# Side-chain swaps in a minibinder for ATP synthase subunit delta

The target was ATP synthase subunit delta from Candidatus Saccharibacteria.

Target sequence: MAGSISRRKLAEYVAERLLAKDKQVIEQLAAYLVDTRKVRTIDLVVREIESALMDRGVLIAHVASTRQLTDSIKKDIRALLSGETGAKTIYLREKLDKSLVGGVHIKTPSATIDTTIKNKLQQLKAAKQ

Starting minibinder: SSKFAKILIEQFDPEFAKLFEALMKGYEEEVEEEEESEEEIEEFEEKAYDLAQIMFMILNGEQ

Backbone model:
Amino acid sequence: MAGSISRRKLAEYVAERLLAKDKQVIEQLAAYLVDTRKVRTIDLVVREIESALMDRGVLIAHVASTRQLTDSIKKDIRALLSGETGAKTIYLREKLDKSLVGGVHIKTPSATIDTTIKNKLQQLKAAKQ
Amino acid sequence: SSKFAKILIEQFDPEFAKLFEALMKGYEEEVEEEEESEEEIEEFEEKAYDLAQIMFMILNGEQ
């Protein structure tokens, strides 16, 4: 069976194929992980894919909120992320989490960006009181 | 297990359900000698679903 490649190289390949709209990558990734017995590392693979996408101008941001976000709020979040990251394309992965303090939490592949975004969201929340 | 597969089949292309099923089968084979709790299995299922959703979002170009 094919030898193992680094997780970073795998993620770069997957990111490039995804951005090229190559659906064959779905089956290729599954077969690779199963054949190399790396299925248990899937969360590391996902994180590395998200990092590779960000390097290519595509940001996947995880947004947890206590209530369903309106389109207006999502537009504001996209504008904030665009300004802080310079990403050309932004996908929001939304999740409801009633246990959140503060109402909205945003996570990106960069902890530095996460901190900056958190501070700016708090400023916006305070200004709208 | 069947909750995420059902959602993938009903809301996404069948390729994403096949991805999820392949990953679940591969996971079971990798942990064969270990006793996995229901919580550990569910945690993995959520990670597999996460990957499928990310690929779906990008391949279908929704923003």

All structures and outcomes here were predicted by computation, and none was measured in an experiment.

## The third helix and the Arg40 loop

The variant L51S/L59M/Q63L scored far below the starting design, which served as the template. In the binder's third helix, Leu51 had rested against target Leu29, Ile42 and Val46, and Leu59 against a patch including target Leu18 and Ile26. The variant could not be placed reliably, so its contacts were unknown. Small, polar serine plausibly suited that greasy surface poorly.

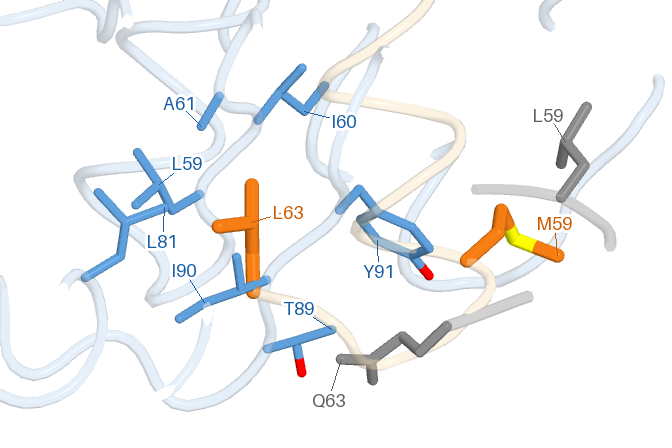
L59M and Q63L laid onto the template's pose near target Ile60, Thr89 and Tyr91, with old side chains gray, new ones orange and target residues blue. Only one of the repeated predictions is pictured each time, with dashes for its possible hydrogen bonds; only those that persist from model to model count as bonds in the text.

Predicted affinity decreased sharply with L19W/E30W/Q63W. Glu30, in the binder's second helix, had hydrogen-bonded to the backbone of target loop residues Lys38, Val39 and Arg40. Tryptophan there only leaned on Arg40, which also lost its salt bridge to binder Glu34. The other tryptophans found contacts, apparently too little compensation.

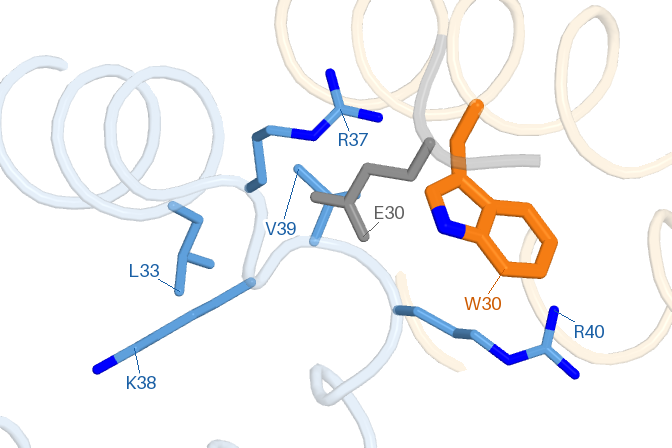
E30W beside target Arg37, Lys38, Val39 and Arg40.

L23G/E36I/L59Y also scored far below the template and gave no dependable binding geometry. Binder Leu23 had covered target Val39 and Ile42. Glycine removed that side chain and may have loosened the second helix, while tyrosine may have been too bulky at binder position 59.

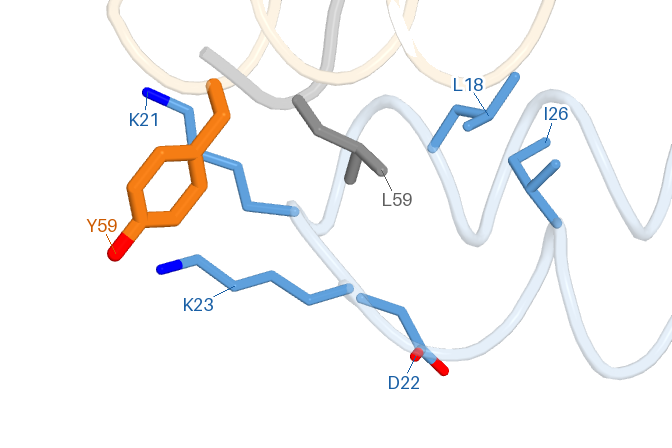
L59Y among target Leu18, Lys21, Lys23 and Ile26.

With V31D/L51V/L59Q, predicted affinity decreased greatly. The binder's shorter Val51 no longer reached target Leu29, and its Asp31 let go of target Arg40. Binder Gln59 gained a hydrogen bond to the backbone of target Leu18 but lost target Ile26, suggesting a poor trade of nonpolar coverage for polar contact.

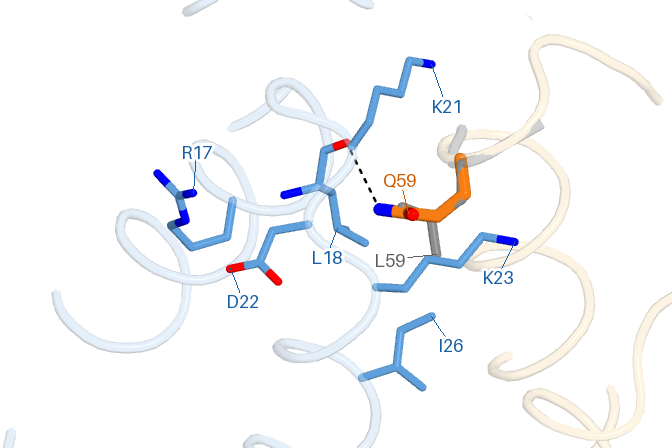
L59Q near target Leu18, Lys21, Lys23 and Ile26.

L51E/E62D/Q63I scored far below the template. No trustworthy complex emerged, but burying a charge where binder Leu51 had met hydrophobic residues would probably be costly. The two swaps in the binder's tail may also have contributed.

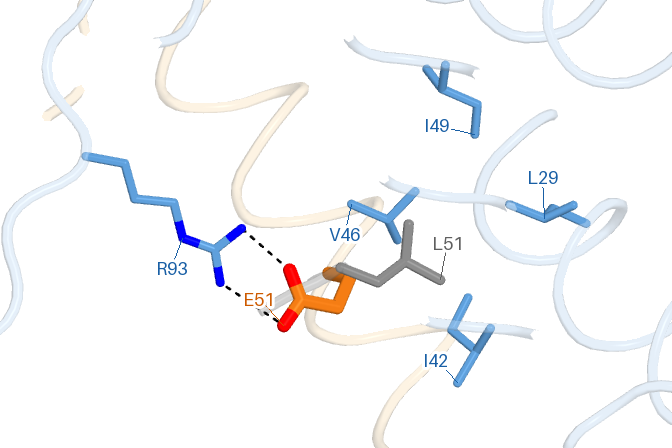
L51E with target Leu29, Ile42 and Val46.

F16Y/E30M/L51Q brought another large decrease in predicted affinity. Binder Tyr16 touched target Lys23 instead of Ile26, binder Met30 lacked glutamate's hydrogen bonds to the target loop, and binder Gln51 lost target Leu29. Any of these could have mattered.

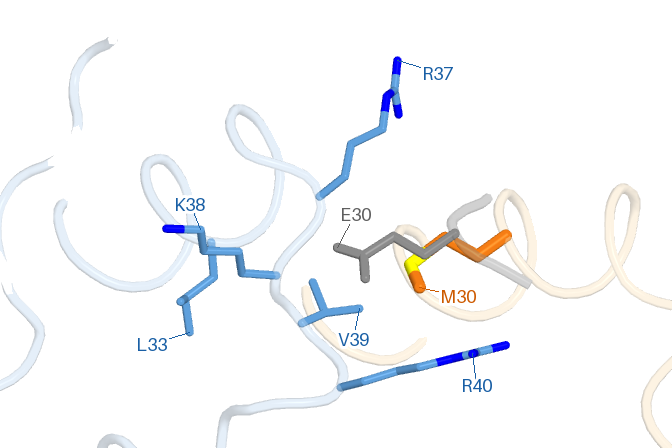
E30M beside target Arg37, Val39 and Arg40.

The variant E29P/I58L/Q63R scored far below the template too. Binder Leu58 kept isoleucine's partners, but Arg63 in the tail found no stable contact. Pro29 lost a backbone hydrogen bond to target Arg37, and its binder neighbor Glu30 lost those to target Lys38 and Val39, perhaps because proline distorted the second helix.

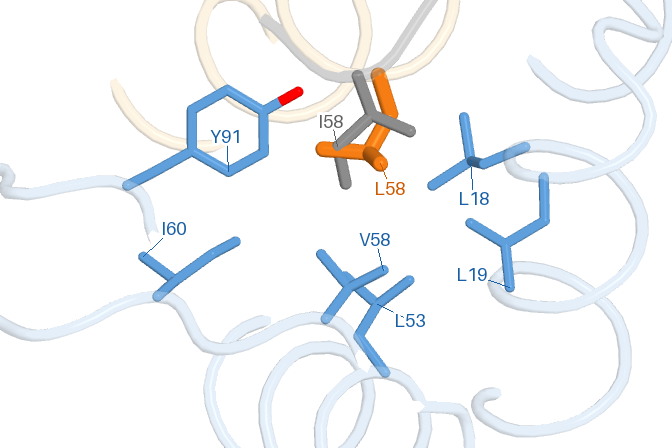
I58L among target Leu18, Leu53 and Tyr91.

E30F/M55L/Q63H left predicted affinity about unchanged and was not adopted. Binder Phe30 gave up the loop hydrogen bonds yet still lay against target Arg37, Val39 and Arg40, while binder Glu29 gained a salt bridge to Arg37. Those hydrogen bonds thus seemed replaceable. Binder Leu55 retained only target Leu18, whereas methionine had also reached Val25, Ile26 and Leu29.

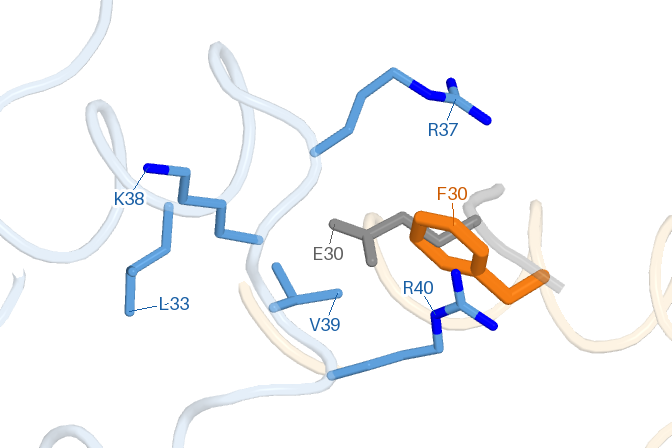
E30F beside target Arg37, Val39 and Arg40.

## The Arg93 strand and neighboring helices

A48T/D50S/Q63Y scored far below the template. In the binder's third helix, Thr48 added contact with target Ile42, but Ser50 offered target Arg93 only a hydrogen bond where aspartate had made a salt bridge. The tail's contact moved from target Thr89 to Tyr91. Losing the charge pair was one plausible cost.

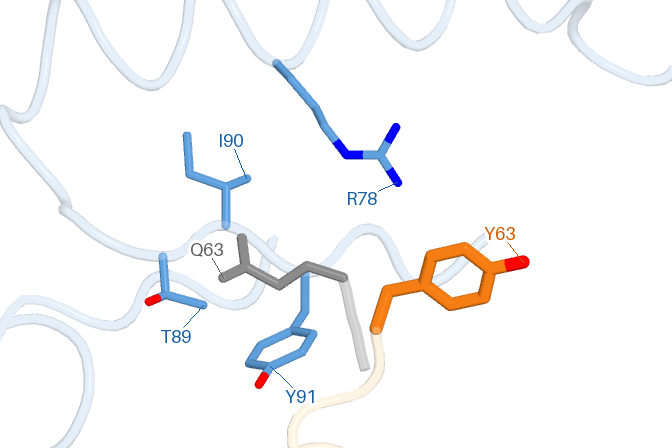
Q63Y near target Arg78, Thr89 and Tyr91.

Predicted affinity increased with V31T/D50E/I58V, and all three swaps entered the template. Binder Glu50 kept the salt bridge to target Arg93, added one to target Arg47 and reached target His62. Its extra length may have outweighed its closeness to the target's acidic Asp43 and Glu50. Binder Thr31 and Val58 kept their predecessors' contacts, though no swap was tested alone.

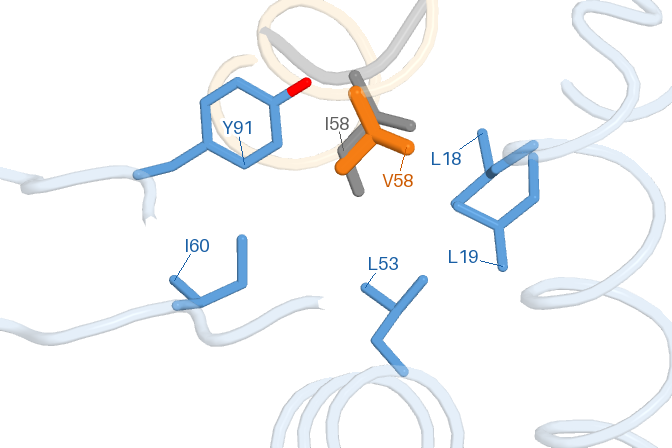
I58V among target Leu18, Leu53 and Tyr91.

E15H/E30R/E36D scored below this new template. Binder Arg30 lost the loop hydrogen bonds and put a positive charge beside target Arg40, a probable repulsion. Binder Asp36 formed a salt bridge with that arginine, but binder Thr31 and Glu34 lost their hold on it.

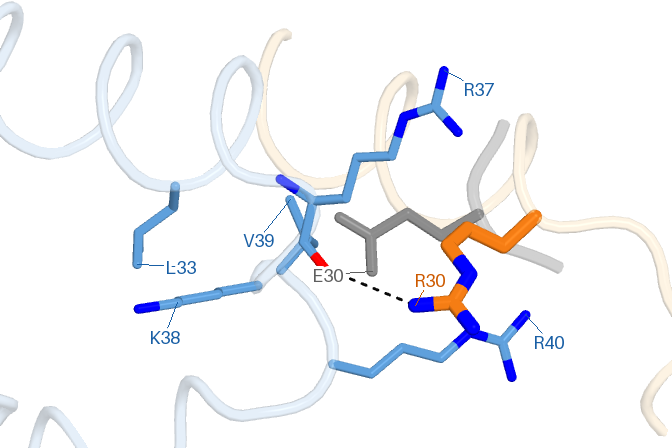
E30R beside target Arg37, Lys38 and Arg40.

For L23M/E34D/Q63L, predicted affinity decreased steeply. Binder Met23 and Leu63 each touched more of the target, while the shorter Asp34, in a binder loop, lost the salt bridge to target Arg40. Binder Val58 also parted from target Tyr91. These contacts did not readily explain so large a drop.

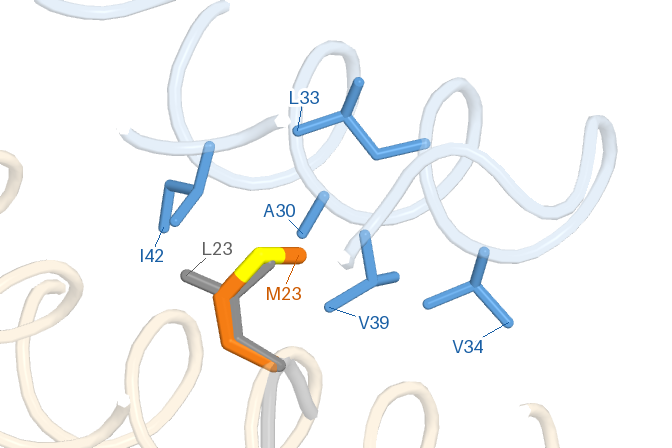
L23M with target Ala30, Leu33, Val39 and Ile42.

K47D/I54F/M55L scored level with the template, which stayed in place. Binder Phe54 reached beyond isoleucine's partners to target Val46, Ile49, Leu53 and Arg93. However, binder Asp47 faced target Asp43 with a like charge where lysine had made a salt bridge, and binder Leu55 again met only target Leu18. Gains and losses may have canceled.

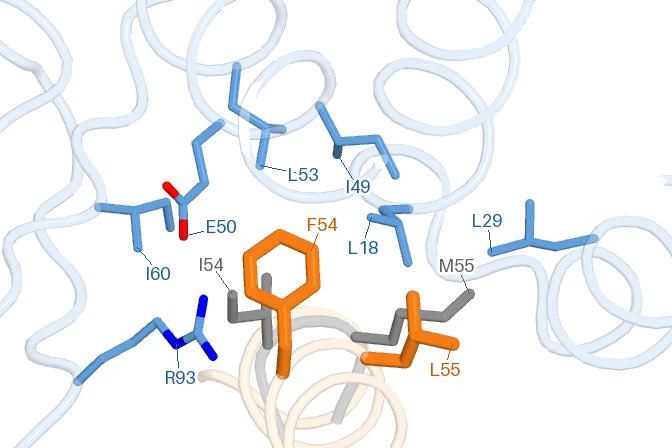
I54F and M55L near target Leu18, Leu29, Ile49, Leu53 and Ile60.

L19I/F44M/E50K decreased predicted affinity. Binder Lys50 still lay against target His62 and Arg93, but the charge reversal removed the salt bridges, a likely penalty. Binder Ile19 also lost target Ala30, and binder Met44 lost target Val39.

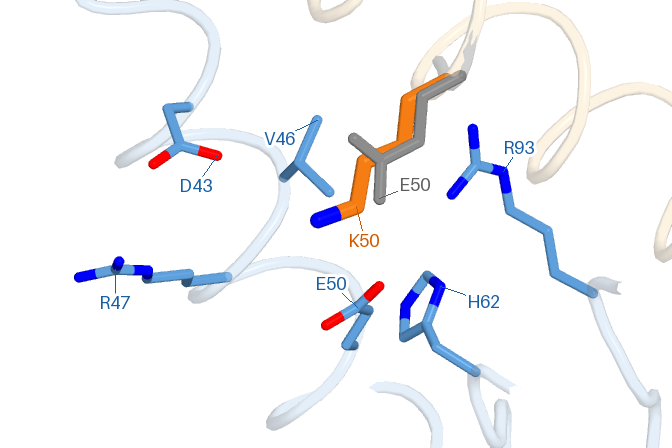
E50K among target Arg47, His62 and Arg93.

## The tail and the helical faces

F16L/Q53L/G61D scored above the template and replaced it. In the binder's tail, Asp61 hydrogen-bonded to target Tyr91, where glycine had made a backbone bond to target Lys21. Binder Leu53 exchanged a hydrogen bond to target Arg93 for nonpolar contact, and binder Leu16 stayed on target Ile26. Binder Met57 and Gln63 also gained contacts with target Arg93 and Thr89, respectively, so a closer fit along that strand may have helped.

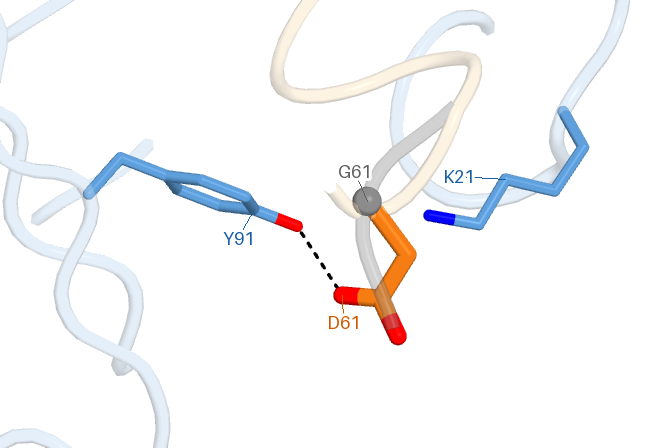
G61D with target Lys21 and Tyr91.

Predicted affinity held roughly steady with L19F/E34D/M57Q, which was not carried forward. Binder Phe19 reached target Leu29 as binder Leu51 and Met55 lost it, possibly an even exchange. Binder Gln57 added a hydrogen bond to target Arg93. This time binder Asp34 kept the salt bridge to target Arg40, so the shorter acid could span that gap.

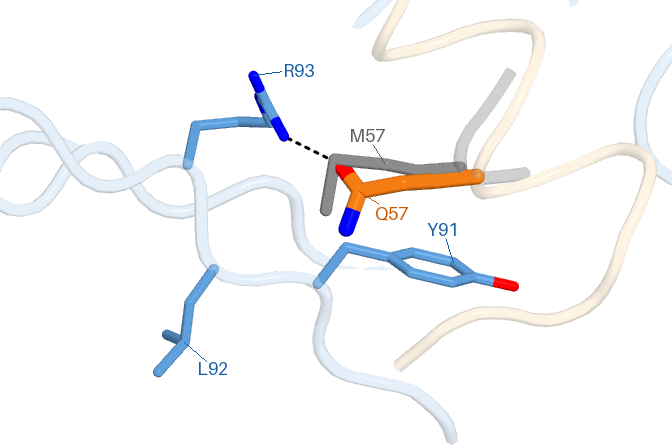
M57Q beside target Tyr91, Leu92 and Arg93.

L16V/F44I/M55F scored below the template. Binder Phe55 kept methionine's partners and added target Val14, but binder Val16 only grazed target Ile26, and binder Ile44 left target Val39 and Ile42 for Arg40. The two smaller, beta-branched residues probably covered their patches less well.

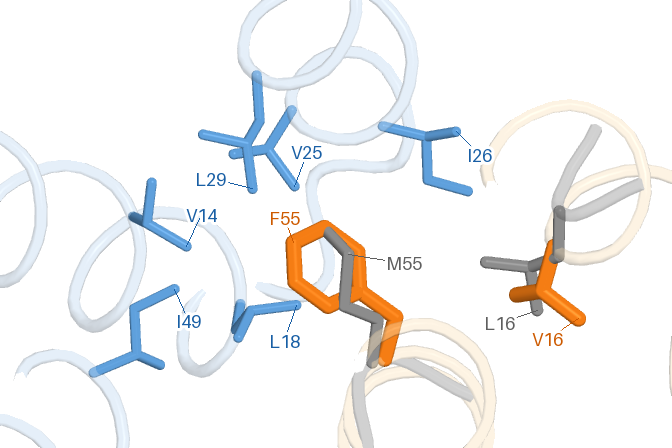
M55F and L16V near target Val14, Leu18, Ile26 and Leu29.

With F44L/K47R/E50F, predicted affinity decreased sharply, and the binder shifted on the target. Its Arg47 preserved the salt bridge to target Asp43, but its Leu44 lost target Val39. Binder Phe50 could neither pair with the charge of target Arg93 nor hydrogen-bond to target His62, which may have contributed to the shift.

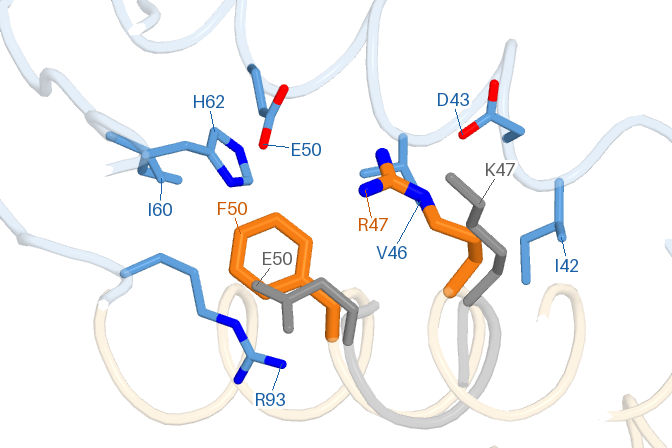
E50F and K47R near target Asp43, Val46, His62 and Arg93.

## The interface as a whole

The best design carried F16L/V31T/D50E/Q53L/I58V/G61D and scored far above the start.

Final sequence: SSKFAKILIEQFDPELAKLFEALMKGYEEETEEEEESEEEIEEFEEKAYELALIMFMVLNDEQ

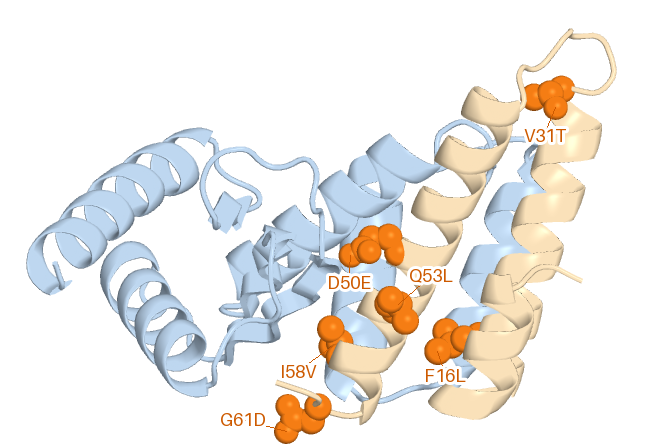
The final complex, with the target pale blue, the binder pale orange and side chains that differ from the start as orange spheres.

Because swaps always came in groups, the preferences of single positions remained inferences. The predictions favored a hydrophobic binder face: Leu23 and Phe44 over target Val39 and Ile42, Leu51 against target Leu29, Ile42 and Val46, and Leu59 against target Leu18 and Ile26. Every variant that replaced one of these four scored lower, even with another nonpolar residue. Binder Leu16, Leu19, Met55 and Val58 extended that face, and positions 54 and 55 seemed to tolerate other hydrophobic side chains.

Around this face, the predictions favored acidic binder residues: Glu50 for target Arg93 and His62, Glu30 for the backbone of target Lys38 to Arg40, an acid at 34 for target Arg40, and Asp61 for target Tyr91. Binder Lys47 complemented target Asp43, and phenylalanine was tolerated at binder position 30 in one combination. They disfavored binders with polar residues at 51 or 59, glycine at 23, proline at 29, a positive charge at 30, or no acid at 50.